# Fitting a nanobody to a TfoX-like protein

A phenylalanine sits in a loop of the TfoX-like protein from Solirubrobacter, beside strands lined with methionines, leucines and glycines. This protein is our target, and the binder is a nanobody. All structures and binding effects described here are predicted by computation, and none has been measured.

Target sequence: MAYDERVAERVRELIAVRPDVVEKRMFGGLGWMLRGNMAVGAMSTGGLLVRVEPEEVEALIREPHVGTFGREGSKPMKGFVVVEPDGLSEAEFADWVDRGCDRALSLPAK

Starting nanobody: QVQLVESGGGLVRTGGSLRLSCAASGSWDDIYEAKWYRQAPGLQREWIATIDFDGQTQYASSVEGRFTGSRENEETVYLYLNNLEPEDTAVYYCEVQFLLSEDGYWGQGTQVTVSS

In silico complex, binder last:
């Protein structure tokens, strides 16, 4: 599988109320774009990729079920975190999706 | 399976210019980071340029001011080589990191040869 279908279905339910969301097959998973900017992604590993403020990454990765994204042995990718959904309540999951969407909407349209 | 292809190499005289490109097969929408490397005969592979997610660039001191990395469209990353010198002779490689994949991907390289 190129992405986790259960995670993708949860995202679809939450994001359905947003206008102009584009779901896009991507290398390594399934992405949701707002105005050409990625908001969140369902990874083939089962994680949820979430776009965040670059300066927030170090604080966010200290939270439960949140980790860095990037190649092993490399610097963490700026502007993104990986969230493990299995430990989250439905409200927590929805909050993470909203965070990614709000960040994507704050960026210039592509 | 992803295949990265570098192209644009060739034989050029000292002072000449080339444009290298790096393209991935398939959809190539959200590259997080692209890096250029080169390897001259008998030497270790050398990092020379990074183009990050925001389009900002960084260069090794050996090429700064002469080489320019660019993301001019969503599908291709470029390296413009100007004022080439014989010491720039090498195989040039790109490495790409995609947004949803934790692995980096490399091409097979393109040969640049600079004659006197």
């Amino acid at each position: 599988m190129a992405y986790d279908e259960r995670v993708a279905e949860r995202v679809r339910e939450l994001i359905a109320v947003r206008p102009d969301v584009v779901e896009k097959r991507m290398f390594g998973g399934l992405g949701w774009m707002l105005r050409g900017n990625m908001a969140v992604g369902a990874m083939s590993t089962g994680g949820l990729l979430v776009r965040v403020e670059p300066e927030e990454v170090e604080a966010l990765i200290r939270e439960p079920h949140v980790g860095t994204f990037g190649r092993e042995g490399s610097k963490p990718m700026k502007g993104f975190v990986v969230v493990e959904p299995d430990g989250l309540s439905e409200a927590e999951f929805a909050d993470w999706v909203d965070r990614g969407c709000d960040r994507a909407l704050s960026l210039p349209a592509k | 399976q992803v295949q990265l292809v570098e192209s644009g190499g060739g034989l050029v005289r000292t002072g000449g210019s080339l444009r290298l490109s790096c393209a991935a097969s398939g959809s190539w929408d959200d590259i997080y980071e692209a890096k250029w490397y080169r390897q001259a005969p008998g030497l270790q592979r050398e990092w020379i340029a990074t183009i990050d997610f925001d389009g900002q660039t960084q260069y090794a001191s050996s090429v700064e001011g002469r080489f320019t990395g660019s993301r001019e469209n969503e599908e291709t990353v470029y390296l413009y080589l100007n004022n080439l010198e014989p010491e720039d002779t090498a195989v040039y490689y790109c490495e790409v990191q995609f947004l949803l994949s934790e692995d980096g991907y490399w091409g097979q390289g393109t040969q640049v040869t600079v004659s006197s």

Numbering is sequential along each chain, not by an antibody scheme. Residues belong to the nanobody unless marked as the target's.

Initially, V2, F98, S101 and Y105 surround that phenylalanine, target F27, while L99 and L100 in CDR3 reach the hydrophobic strands. Each variant is compared with the baseline, the best design so far.

## Variant 1

What happens with F53I+G104F, which removes a ring from CDR2 and adds one to CDR3?

Result: The modelled interface improves, and both mutations enter the baseline. I53 keeps target F80 but releases target R71's fellow arginine, target R51. F104 rests against target R71 and S74, while E95 loses its salt bridge to target R71. A ring covers arginine better than glycine can, though neither mutation is tested alone.

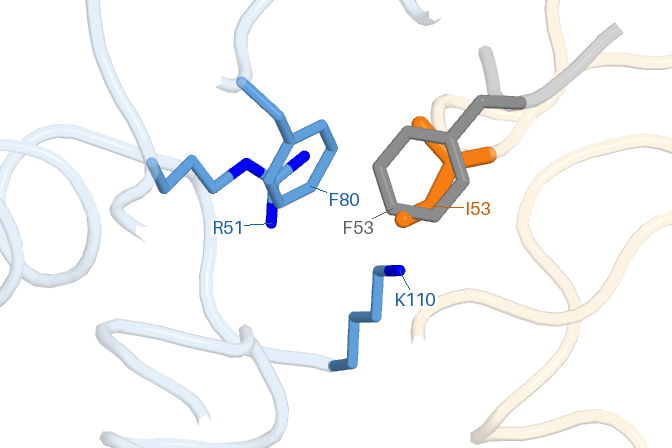
F53I near target R51, F80 and K110, with the old side chain gray, the new one orange and target residues blue. Here and below, any dashes link polar atoms that lie close in one sampled model; some don't hold up in repeat predictions, and the text doesn't count them.

## Variant 2

What does lengthening a CDR1 acid with D30E do?

Result: The modelled interface deteriorates, so D30 stays. Glutamate forms a salt bridge with target K110 but gives up contact with target M26 and a hydrogen bond to the target F27 backbone. On this baseline, that seems a poor trade.

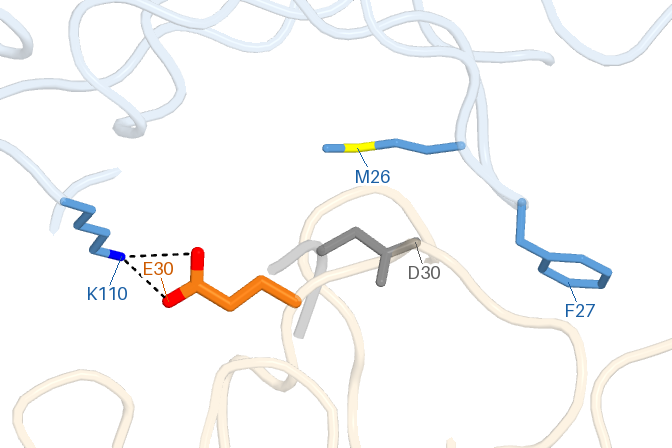
D30E with target M26, F27 and K110.

## Variant 3

How does Y32I, a branched side chain in CDR1, fare?

Result: The modelled interface worsens, and Y32 remains. Isoleucine retains target M77 and F80 and adds target F69, but loses the hydrogen bond to the target K78 backbone. This patch may prefer a flat ring.

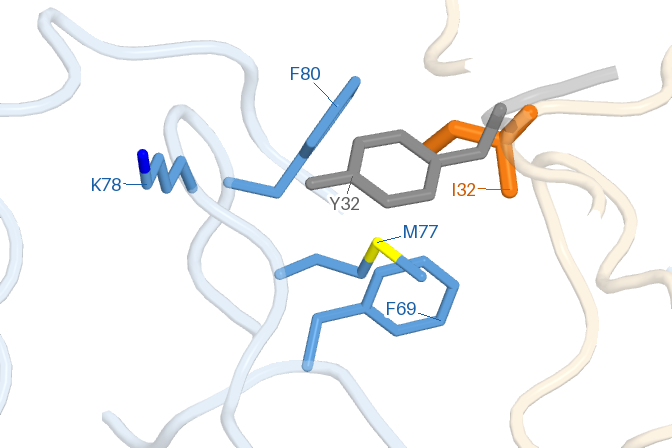
Y32I among target F69, M77, K78 and F80.

## Variant 4

What follows when E102P puts proline into CDR3?

Result: The modelled interface is essentially unchanged, as is the baseline. Proline still meets target F69 and adds target G70, suggesting that the charge here is dispensable.

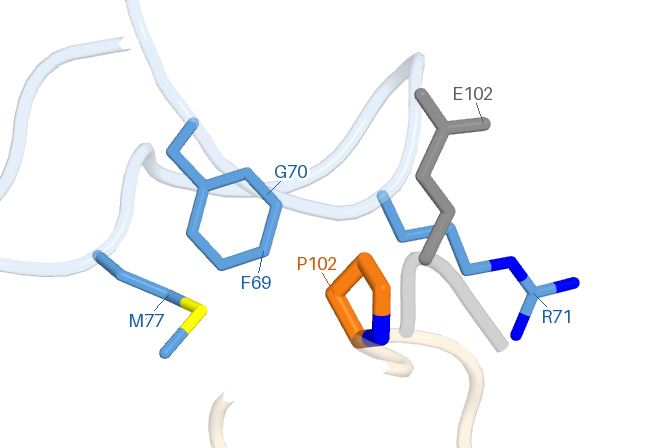
E102P beside target F69, G70, R71 and M77.

## Variant 5

What about D30E+Q56R, spanning CDR1 and CDR2?

Result: The pair worsens the modelled interface and is dropped. E30 again trades target M26 and F27 for target K110. Position 56 makes no lasting contact with either side chain.

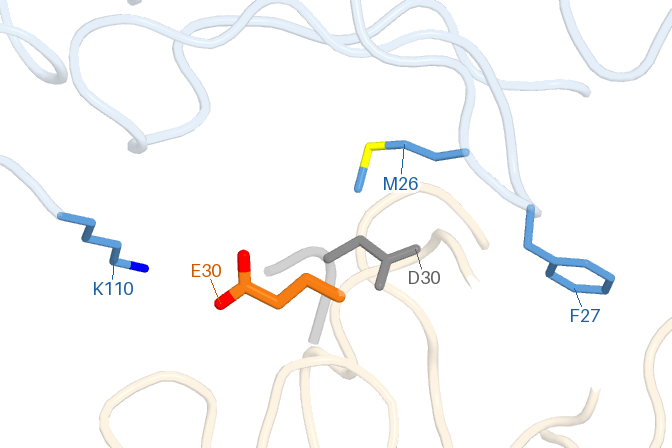
D30E near target M26, F27 and K110.

## Variant 6

What comes of replacing two tyrosines through Y32F+Y105M?

Result: The modelled interface holds level, and the baseline stands. F32 keeps target M77 and F80 without tyrosine's hydrogen bond, while M105 leaves target F27. The effects could both be small, or could cancel.

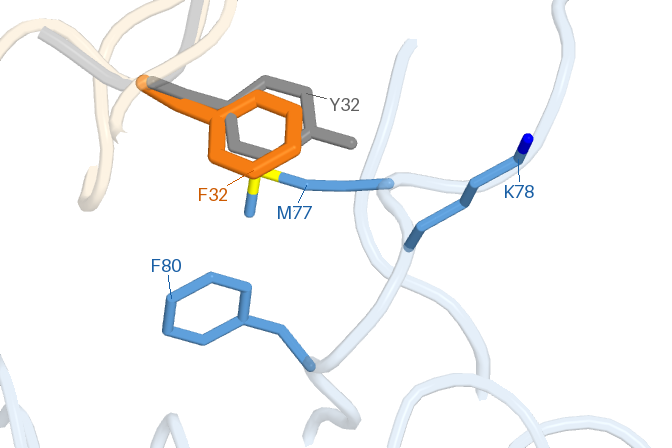
Y32F with target M77, K78 and F80.

## Variant 7

How does shrinking a CDR3 residue with F98V play out?

Result: Little changes in the modelled interface, so F98 stays. Valine loses target F27 and only grazes target M77. New contacts, including a hydrogen bond from E102 to the target G70 backbone, may compensate.

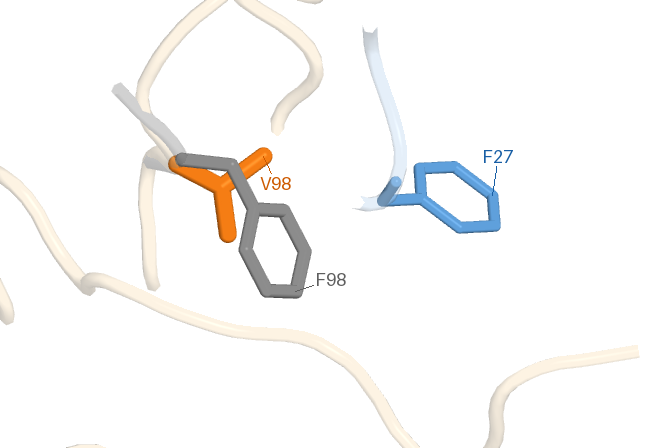
F98V beside target F27.

## Variant 8

What does W28P+D29S do in CDR1?

Result: It improves the modelled interface and becomes the baseline. W28 has no stable partner, whereas P28 makes a main-chain hydrogen bond with the target F27 backbone. S29 surrenders the salt bridge to target K24. A better loop shape is plausible, but the credit belongs to the pair.

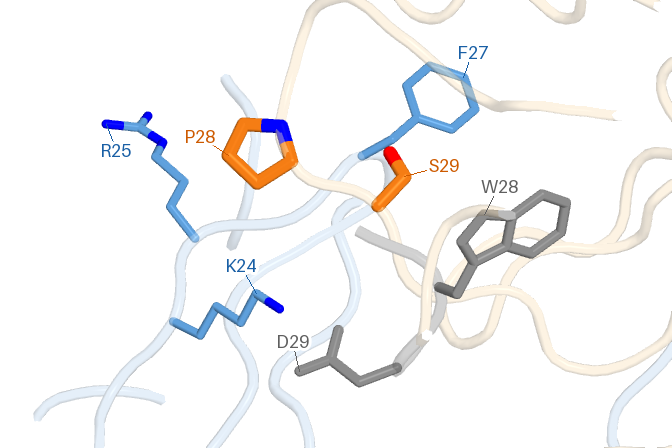
W28P+D29S near target K24, R25 and F27, with the old binder laid onto the new pose.

## Variant 9

What if F98L+Y105S removes two CDR3 rings?

Result: The modelled interface is comparable, and neither mutation is kept. S105 loses target F27, but L98 engages it, where F98 in this baseline only brushes it. That contact and E95's restored salt bridge may offset the loss.

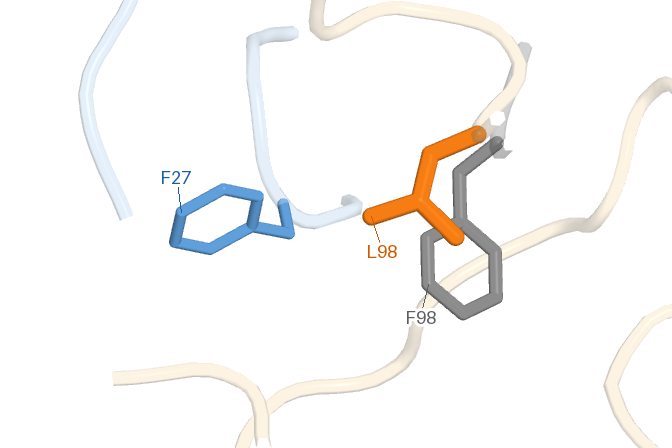
F98L next to target F27.

## Variant 10

How does a more hydrophobic CDR3, S101M+E102I, compare?

Result: The modelled interface stays level, leaving the baseline intact. M101 touches target F27 as serine does, and I102 adds target R71 to target F69 and G70. Y105 slips off target F27, and the extra nonpolar surface brings no net gain.

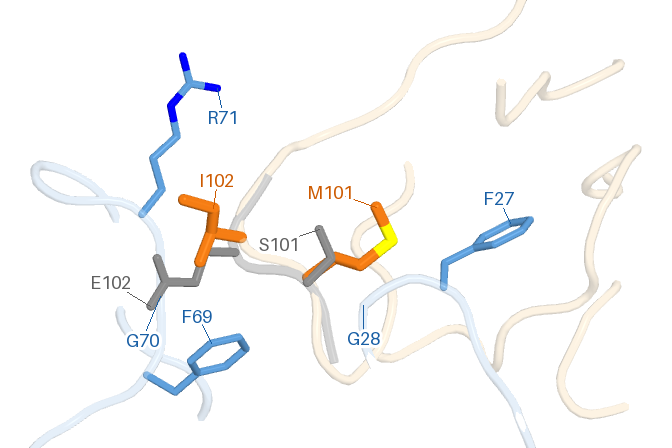
S101M+E102I with target F27, G28, F69, G70 and R71.

## Variant 11

Where does P28W+Y32E take CDR1?

Result: The modelled interface deteriorates sharply, and the pair is discarded. W28 preserves the backbone hydrogen bond and lies along target R25, M26 and F27. E32 loses target F80 and the bond to target K78. A charge in this hydrophobic patch is a likely cause, though not an isolated one.

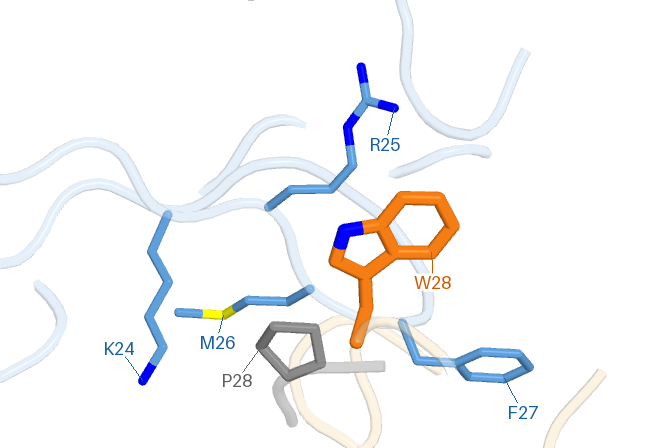
P28W alongside target K24, R25, M26 and F27.

## Variant 12

What does Y32F do by itself?

Result: The modelled interface improves, and F32 is carried forward. The ring loses its hydrogen bond and target M77, and now nestles against target F69, K78 and F80. D52 also reaches target K78. Given Y32I, the ring appears more valuable than the hydroxyl.

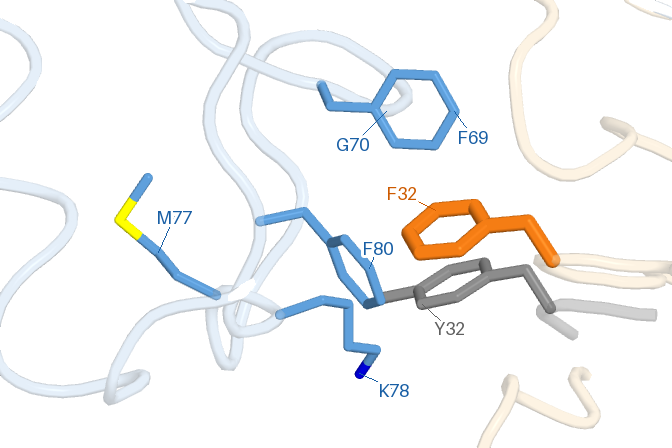
Y32F among target F69, G70, M77, K78 and F80.

## Variant 13

What should we expect from P28I+I53S?

Result: A large deterioration of the modelled interface follows, so the baseline holds. I28 retains the backbone hydrogen bond, but the small, polar S53 loses target F80. Lost hydrophobic contact, lost proline rigidity or both could be responsible.

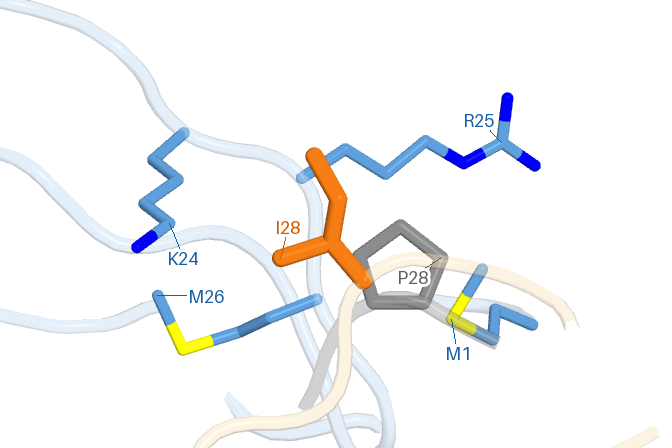
P28I near target M1, K24, R25 and M26.

## Variant 14

What if D30V+L100D removes an acid from CDR1 and adds one to CDR3?

Result: The modelled interface becomes far worse, and neither mutation survives. V30 loses target K24 and M26. L100 spans target M26, G28, G29, L30, M38, G41 and L49, whereas D100 keeps only the first, and the binder shifts. Burying a carboxylate there is probably costly, although V30 may contribute.

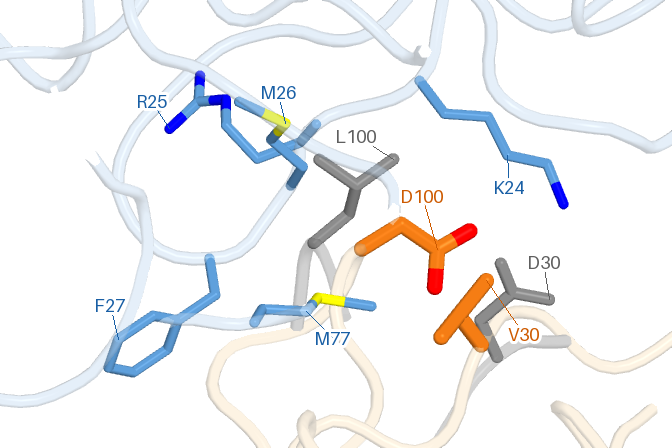
D30V+L100D near target K24, R25, M26, F27 and M77, with the old binder laid onto the new pose.

## Variant 15

How does Y105L alone fare in CDR3?

Result: The modelled interface deteriorates greatly, so Y105 stays. Leucine loses target F27, and F32 parts from target F69 and K78. Earlier paired mutations tolerate losing the Y105 contact, so that loss alone does not explain the drop.

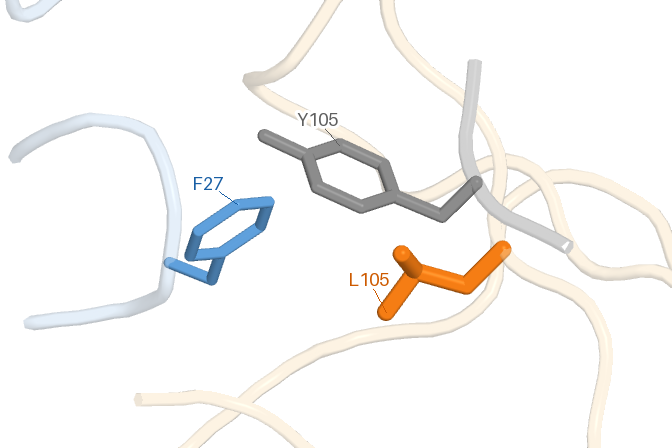
Y105L beside target F27.

## Variant 16

What does D30E do on the present baseline?

Result: The modelled interface improves, and E30 is adopted. It pairs with target K110, giving up target K24 and M26. Unlike in variants 2 and 5, D30 has no hydrogen bond to target F27 to lose, and P28 now bonds to that backbone. This may make the trade worthwhile.

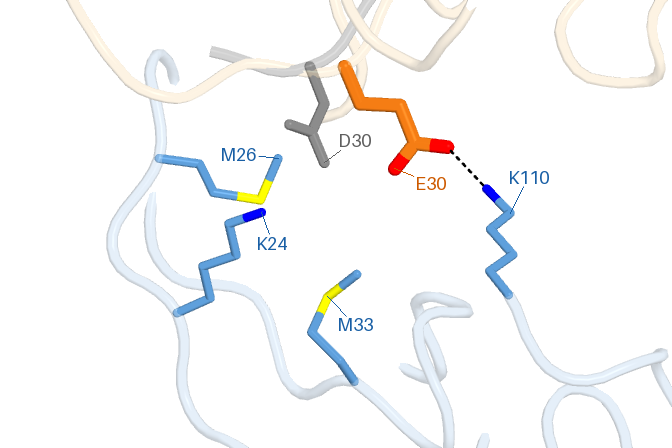
D30E with target K24, M26, M33 and K110.

## Variant 17

What happens when L99F+Y105F places two phenylalanines in CDR3?

Result: The modelled interface worsens markedly, and the baseline remains. F99 keeps target M38 and F80 but loses target L49 and F69, while F105 still meets target F27. Leucine may fit position 99 better, but the missing hydroxyl at 105 could also matter.

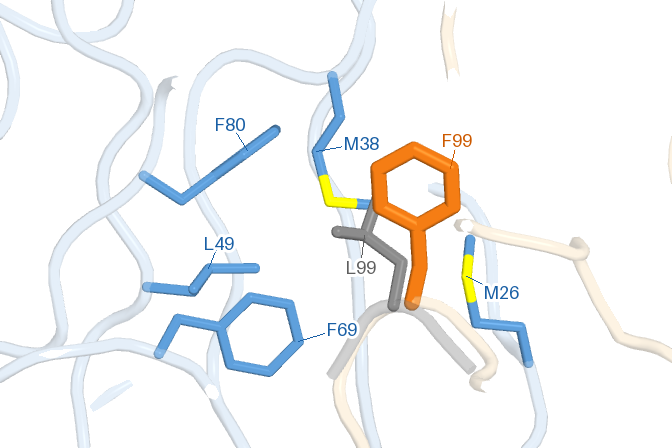
L99F among target M26, M38, L49, F69 and F80.

## Variant 18

How does CDR3 respond to F98P+F104W?

Result: The modelled interface deteriorates steeply, and both mutations are rejected. P98 still touches target F27, and W104 target R71, so the contacts offer little explanation. Backbone strain or added bulk is possible.

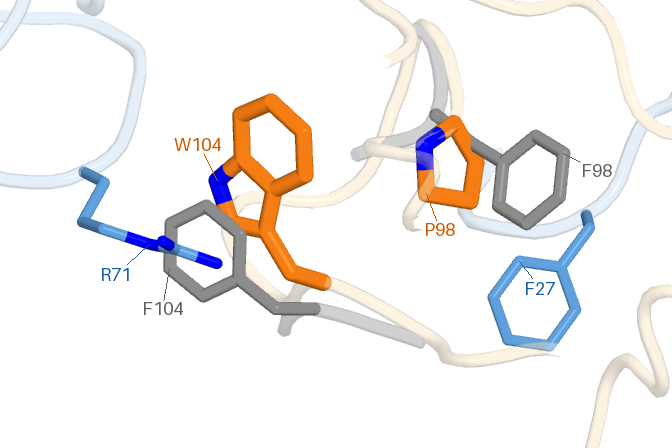
F98P+F104W with target F27 and R71.

## What this target wants

The best design is variant 16, carrying W28P+D29S+D30E+Y32F+F53I+G104F. Its modelled interface is far better than the starting one and is predicted with confidence.

Final nanobody: QVQLVESGGGLVRTGGSLRLSCAASGSPSEIFEAKWYRQAPGLQREWIATIDIDGQTQYASSVEGRFTGSRENEETVYLYLNNLEPEDTAVYYCEVQFLLSEDFYWGQGTQVTVSS

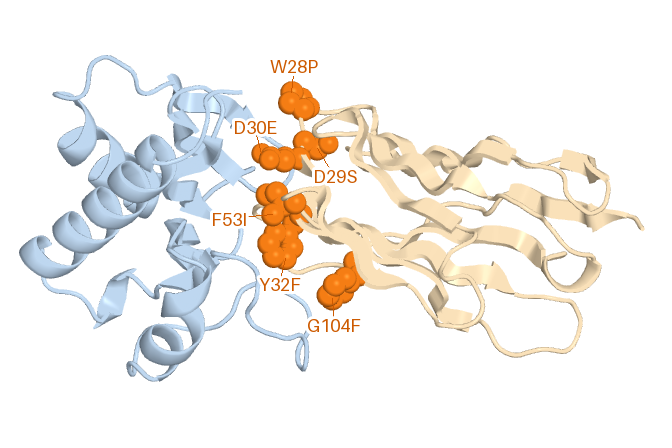
The final complex, with the target pale blue, the binder pale orange and side chains that differ from the start as orange spheres.

The predictions favor a hydrophobic center: leucines at 99 and 100 against the target's strands, phenylalanine at 32 against target F69 and F80, and tyrosine at 105 beside target F27. They also favor I53 at target F80, F104 over target R71 and P28 at the target F27 backbone, though each arrives as half of a pair. Glutamate at 30, reaching target K110, is favored only on the later baseline with its altered CDR1.

Positions 101 and 102 appear tolerant, and 98 accepts valine. The predictions disfavor isoleucine at 32 and leucine at 105. On the less certain evidence of paired mutations, they also argue against acids at 32 or 100, serine at 53, phenylalanine at 99, and proline at 98 combined with tryptophan at 104.